Fitting a helical minibinder to a NIPSNAP domain

The site on this NIPSNAP domain-containing protein posed a problem of mixed chemistry. Its helices and strands presented oily side chains among charged and polar ones, and covering such a surface means displacing water from both kinds. An 83-residue minibinder was varied against it, with each variant compared to the parent, the best design up to that point. All structures and outcomes here were computed, so every statement about binding is a prediction from a modelled interface, not a measurement.

Target sequence: MSQYQLRVYTLRSPEALVAYENIWSQHIPGMAKHRITTHGVWTVPAAPGSEEPQLYALVSYRDADDVQERLEAYLSSPEFRADMEGFDISQIVGVAESVLTPTADSPLR

Starting binder, the chain that received all mutations: MKELKRLLREFARALRNGDEKEAVRAYRQIARIFEENEPYYRESYRQGELPPDDGLSPEEREILEEYFLRAFFAYMMLKQRNQ

Predicted complex (target, then binder):
């Protein structure tokens, strides 16, 4: 059974969302090298009256792995640094996460 | 701000040298500073700017600003709210 995490990134603008979406396509193989599996990446348009759209990423970690250590390793990695080169990181104005436990019949377990 | 600048210099040097242990040490001390006044540092982050400081040349301010933003992003990524 894997440990799942929904990560929600809030972007400053629709333009920043497009840029970050492209960065996420590069993140997928880099995270895999650190035993972090990506199951999906979605965009959510800003709510009416808001200008801050979101990107959702569902990832998982092996049951035996420490989530904090895996994430620290990736964030310190050359892969992450290369992916983020040229991107103004302050365009990501919020990051939230939820730990998810699959239900018995979940297609992802 | 004097301690934050020192730690940002250490963080920047560690990352440039590939010294993971030192980078983590510096980051953890920076994170404690962020926790002590998160709204203040979050506001600077949202503006894309290092907090005001009168002791920096324009060149050094640009460098430390980059590492401040990276450190606060890491802080948001590593902060555990829903575990």
């Amino acid at each position: 059974m894997s440990q799942y995490q929904l990560r929600v990134y809030t972007l400053r603008s629709p333009e920043a969302l497009v840029a970050y979406e492209n960065i996420w396509s590069q993140h997928i193989p880099g995270m895999a090298k650190h035993r972090i599996t990506t199951h999906g990446v979605w965009t959510v348009p800003a709510a009416p009256g808001s200008e801050e759209p979101q990107l959702y990423a569902l990832v998982s970690y092996r049951d035996a792995d420490d989530v904090q250590e895996r994430l620290e390793a990736y964030l310190s990695s050359p892969e992450f640094r290369a992916d983020m080169e040229g991107f103004d990181i302050s365009q990501i104005v919020g990051v939230a996460e939820s730990v998810l436990t699959p239900t018995a019949d979940s297609p992802l377990r | 701000m004097k301690e934050l600048k020192r730690l940002l210099r250490e963080f920047a040097r560690a990352l440039r040298n590939g010294d993971e242990k030192e980078a983590v040490r510096a980051y953890r001390q920076i994170a404690r500073i962020f926790e002590e006044n998160e709204p203040y540092y979050r506001e600077s982050y949202r503006q894309g700017e290092l907090p005001p400081d009168d002791g920096l040349s324009p060149e050094e301010r640009e460098i430390l600003e980059e590492y401040f933003l990276r450190a606060f992003f890491a802080y948001m990524m590593l902060k555990q709210r829903n575990q």

Arg46→Lys in helix 3 and Asn82→Asp in helix 4 left the modelled interaction about the same, and the parent stayed. Lysine kept the hydrogen bond to target Arg12, as might be expected of a bond made through the binder's backbone. Position 82 went from grazing the target to having no stable contact.

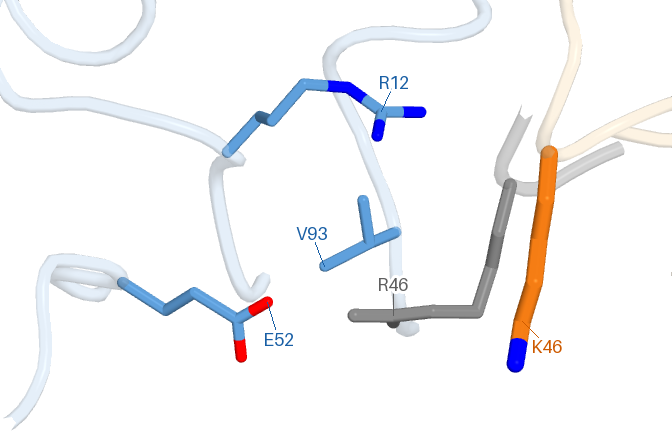
Arg46→Lys, with the old side chain in gray, the new one in orange, and target Arg12, Glu52 and Val93 in blue. Only one of the repeated predictions is pictured each time, with dashes for its possible hydrogen bonds; the discussion ignores those that don't recur across predictions.

Gln80→Ala and Arg81→Leu, both in helix 4, were predicted to stabilize the complex. Neither old residue had engaged much, whereas alanine rested against target Val95 and Glu97, and leucine met target Val67 and Gln68 while its backbone hydrogen-bonded to Glu97. Nonpolar side chains seemed to fit better here, though neither mutation was tested alone. Both were carried forward.

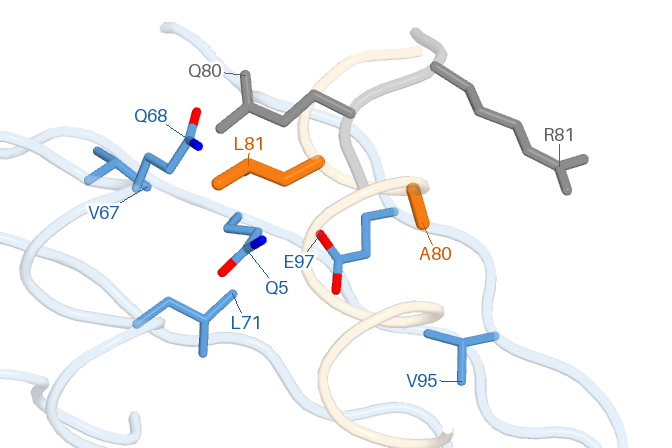
Gln80→Ala and Arg81→Leu near target Val67, Gln68, Val95 and Glu97, with the old binder laid onto the new pose.

With Glu20→Asp in helix 2 and Ala80→Met, the modelled interaction became far weaker. The binder could not be placed reliably, leaving no new contacts to interpret. Glu20 had been marginal, so methionine crowding the target strand beside position 80 was the likelier cause.

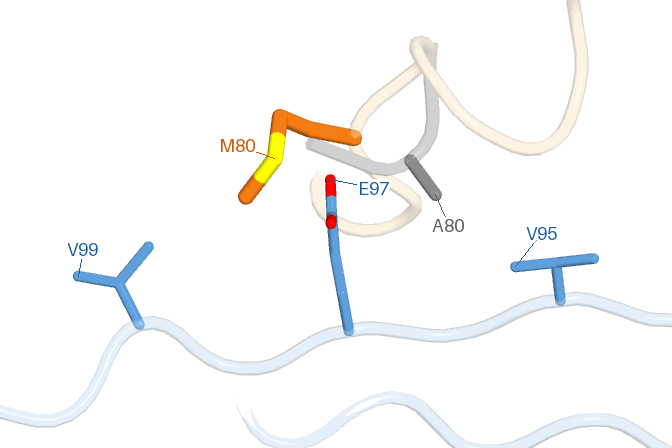
Ala80→Met beside target Val95, Glu97 and Val99.

Arg28→Val in helix 2 and Phe73→Leu in helix 4 were predicted to destabilize the complex. Valine gave up a salt bridge to target Glu72. Leucine still reached target Ile89 and Ile92 but lost the aromatic partners Tyr9 and Phe80. Either loss could have mattered.

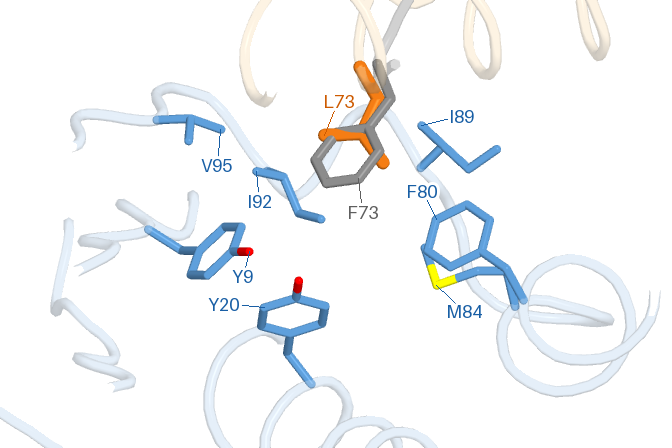
Phe73→Leu among target Tyr9, Phe80, Ile89 and Ile92.

Pairing Phe11→His in helix 1 with Ala74→Ile in helix 4 made little difference to predicted stability, and neither was kept. Histidine lost a faint contact with target Ser76, while isoleucine extended beyond target Leu75 to Phe80. Lost contacts with target Arg81 may have offset that extra packing.

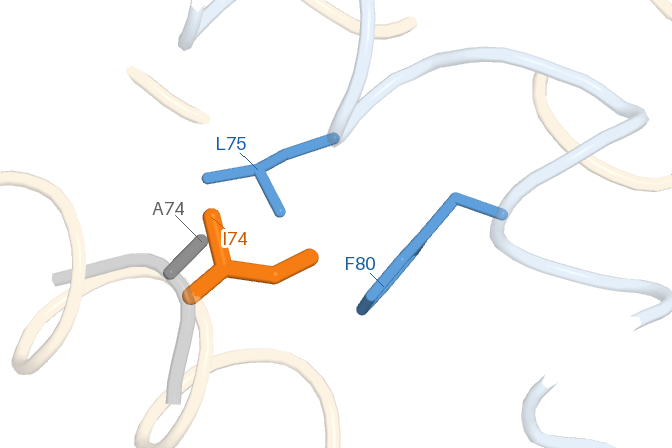
Ala74→Ile beside target Leu75 and Phe80.

Glu20→Gly alone left the modelled interaction essentially unchanged, so the parent stood. Glutamate had only brushed target His34 and Ala73, and glycine made no lasting contact. This tolerance added to the suspicion that methionine had caused the earlier Glu20→Asp, Ala80→Met result.

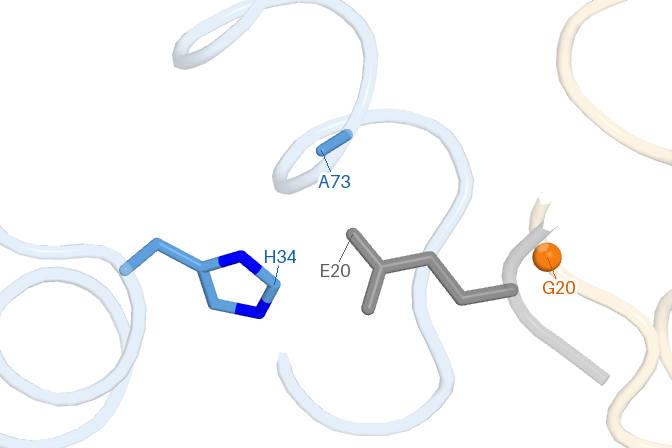
Glu20→Gly near target His34 and Ala73.

Arg70→Asp and Phe73→Trp, both in helix 4, were predicted to destabilize the complex severely. No dependable arrangement emerged. Tryptophan may have been too bulky for the hydrophobic pocket that held phenylalanine, but aspartate, replacing a residue that lay against target Arg81, could also have contributed.

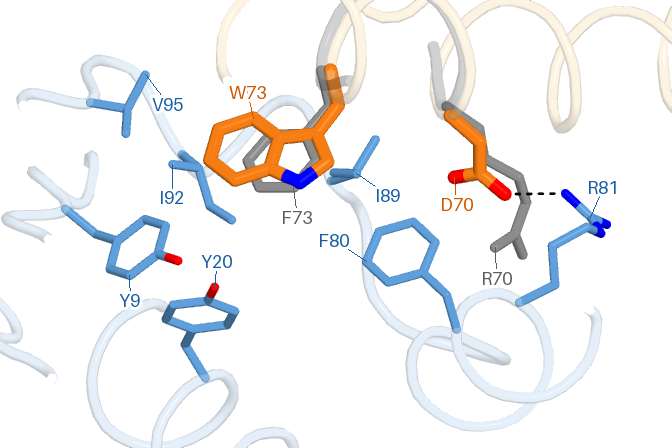
Arg70→Asp and Phe73→Trp with target Tyr9, Phe80, Arg81, Ile89 and Ile92.

Leu69→Glu and Phe73→Gln, in the same helix, made the modelled interaction much weaker, again without a trustworthy bound structure. Leu69 had skimmed target Ile89 and Ser90, while Phe73 had occupied the pocket. Polar replacements would probably shed water there with little compensation.

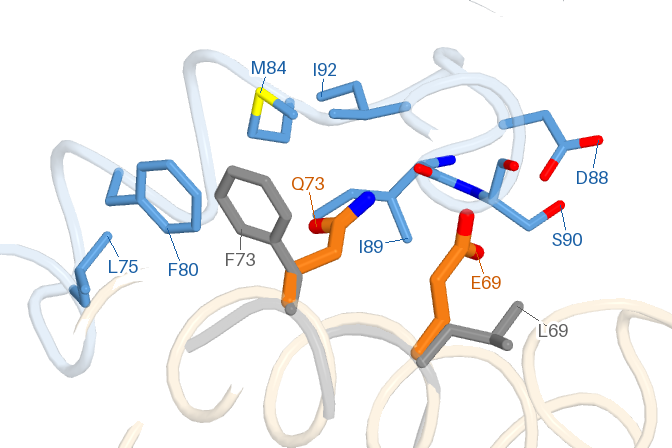
Leu69→Glu and Phe73→Gln, laid onto the parent's pose, near target Phe80, Ile89, Ser90 and Ile92.

Predicted stability fell with Ala23→Arg in helix 2 and Leu81→Tyr. Arginine added hydrogen bonds to target Ala73 and Ser76, and tyrosine added contact with target Gln5 and Leu71. Those gains did not explain the result. Elsewhere, binder Met77 lost target Leu71 and binder Tyr67 lost its hydrogen bond to target Arg81, so the larger residues may have disturbed the fit.

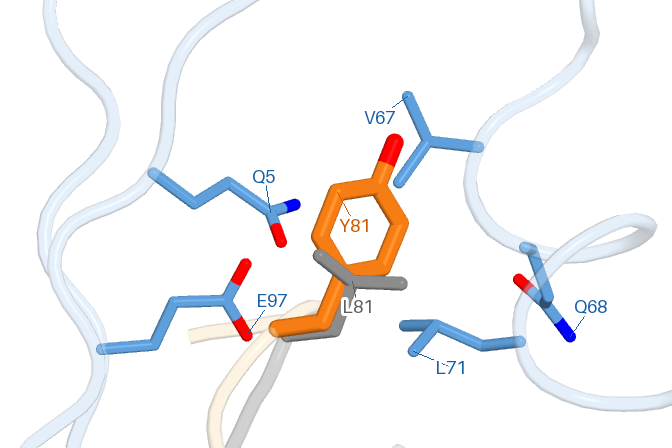
Leu81→Tyr among target Gln5, Val67, Gln68, Leu71 and Glu97.

Arg70→Leu by itself was predicted to stabilize the complex greatly, and it entered the parent. The binder's arginine had hydrogen-bonded to the backbone of target Arg81, but at the price of bringing positive charges together. Leucine nestled against target Phe80, Arg81, Met84 and Ile89. Relief of repulsion and better hydrophobic burial probably both helped.

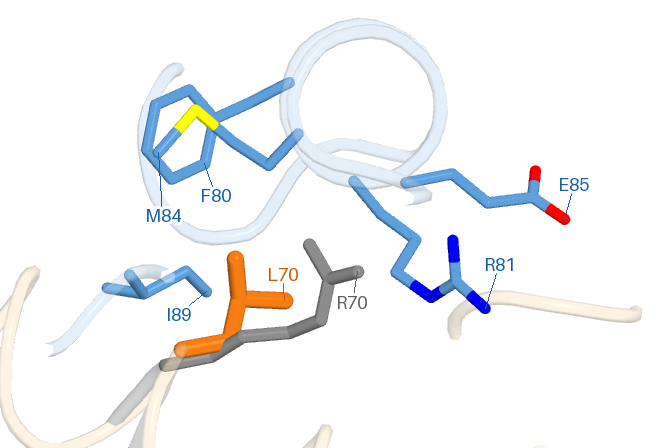
Arg70→Leu with target Phe80, Arg81, Met84 and Ile89.

After Leu69→Pro, the modelled interaction was about as strong as before, and the parent was retained. Proline preserved the contact with target Ile89. It often disrupts helices, but no clear penalty appeared here.

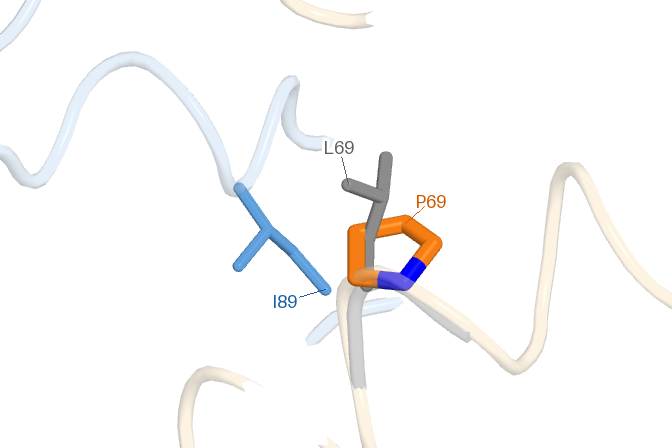
Leu69→Pro beside target Ile89.

Tyr67→Ala and Met77→Thr in helix 4 had no clear effect on predicted stability and were not adopted. Alanine lost the hydrogen bond and packing with target Arg81. Threonine held target Leu75 and Val95 but no longer reached Arg7, Tyr9 or Leu71. The contacts did not explain why these losses cost so little.

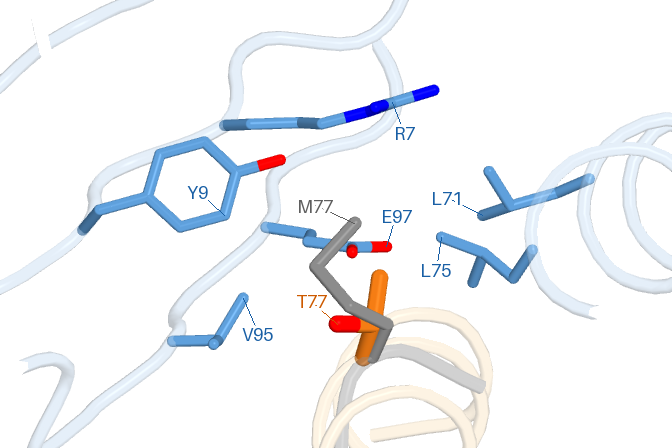
Met77→Thr among target Arg7, Tyr9, Leu71, Leu75 and Val95.

Glu66→Asp in helix 4, together with Ala80→Tyr, weakened the modelled interaction sharply. The shorter acid lost its salt bridge to target Arg81, and tyrosine touched target Glu97 but no longer Val95. Limited room at position 80 would fit both this and the methionine variant, although the broken salt bridge offered another explanation.

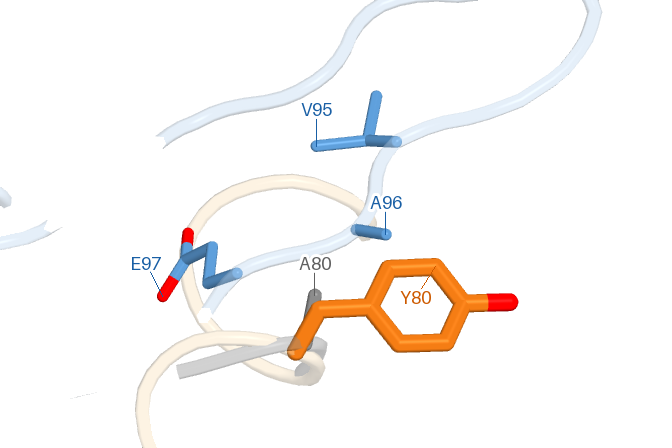
Ala80→Tyr beside target Val95, Ala96 and Glu97.

Ala23→Met and Leu81→Asn were predicted to destabilize the complex by a wide margin. Methionine kept alanine's contact with target Ser76, though binder helix 1 lost contacts nearby. Asparagine formed hydrogen bonds to target Gln5 and Gln68 but left Val67. Such bonds compete with water and may not have repaid the lost nonpolar packing.

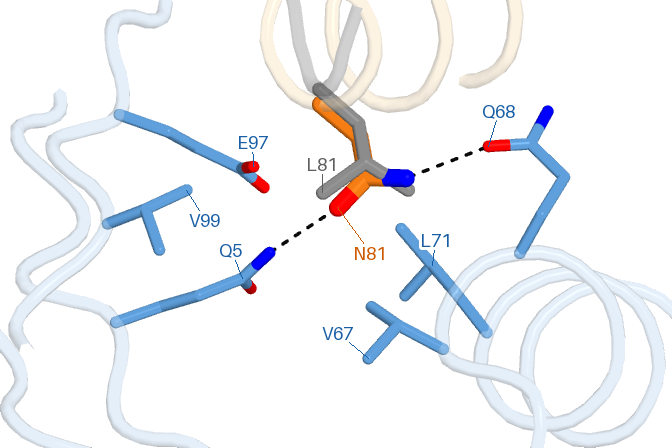
Leu81→Asn with target Gln5, Val67, Gln68 and Glu97.

Combining Leu15→Phe in helix 1 with Leu81→Tyr gave a far weaker modelled interaction. Both rings retained their predecessors' partners, yet binder Phe11 and Ala23 lost target Ser76, and binder Tyr27 lost target Glu72. Added bulk may have displaced these neighbours. Tyrosine at 81 had now appeared in two setbacks, though never alone.

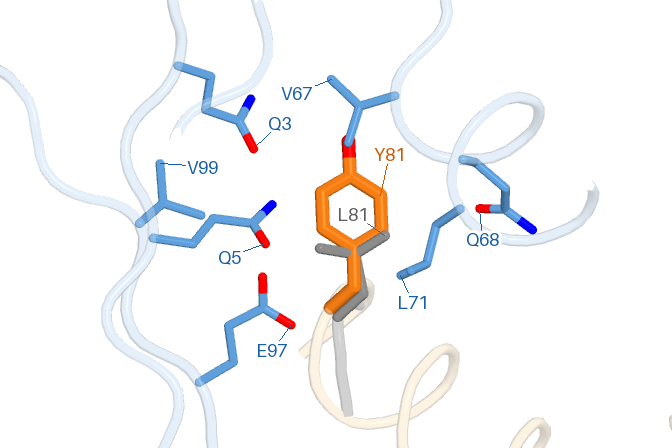
Leu81→Tyr near target Val67, Gln68, Leu71 and Glu97.

With Leu15→Ser and Arg46→Leu, the modelled interaction got stronger, and both joined the parent. Serine exchanged packing against target Ser77, Pro78 and Arg81 for a hydrogen bond to the backbone of target Ser76. Leu46 kept its backbone bond to target Arg12 and added nonpolar contact with target Val93. Binder Arg42 also bonded to that valine's backbone, and binder Glu20 formed a salt bridge with target Arg70.

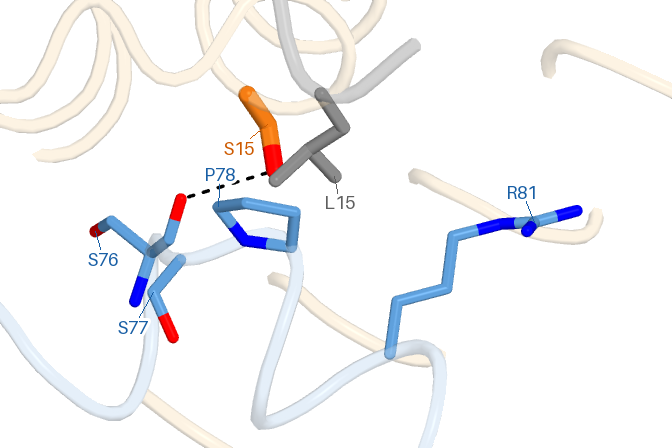
Leu15→Ser beside target Ser76, Ser77, Pro78 and Arg81.

Ser15→Ile left predicted stability roughly level, so serine stayed. Isoleucine replaced the hydrogen bond with packing against target Ser76, Pro78 and Arg81, and binder Glu20 lost its salt bridge. Since either chemistry served at 15, Leu46 may have supplied more of the preceding gain.

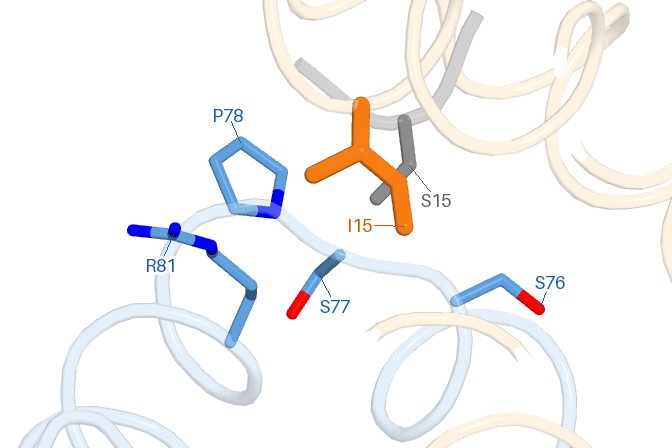
Ser15→Ile beside target Ser76, Ser77, Pro78 and Arg81.

The best design overall carried Leu15→Ser, Arg46→Leu, Arg70→Leu, Gln80→Ala and Arg81→Leu, and its complex was predicted to be far more stable than the starting one.

Final sequence: MKELKRLLREFARASRNGDEKEAVRAYRQIARIFEENEPYYRESYLQGELPPDDGLSPEEREILEEYFLLAFFAYMMLKALNQ

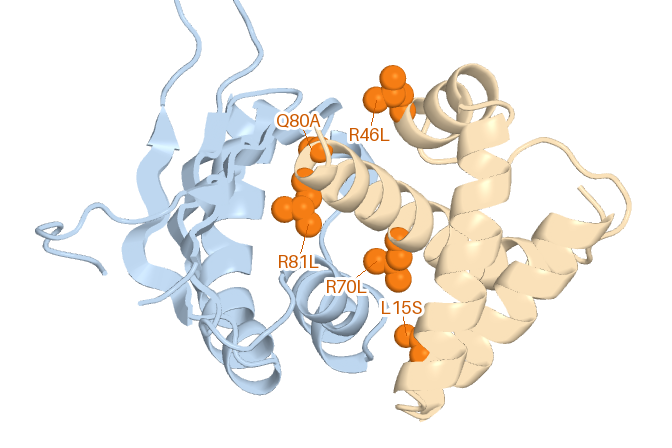
The whole final complex, with the target in pale blue, the binder in pale orange, and side chains that differ from the start as orange spheres.

For this target, the predictions favored a binder with a closely fitted nonpolar face on helix 4. The clearest evidence supported leucine at 70, beside target Phe80 and Arg81. Paired mutations pointed to phenylalanine at 73 in the hydrophobic pocket, a small residue at 80 against the target strand, and leucine at 81 by target Val67. Binder Met77 and Leu78 completed that face, although threonine was tolerated at 77 and 78 was never varied.

Around this core, the predictions favored leucine at binder position 46 and, tentatively, keeping the salt bridges from binder Arg28 to target Glu72 and from binder Glu66 to target Arg81. Position 15 accepted serine or isoleucine. The choices to avoid appeared to be charge at 70, a smaller, larger or polar replacement at 73, bulk at 80, and tyrosine or asparagine at 81, even where they added contacts.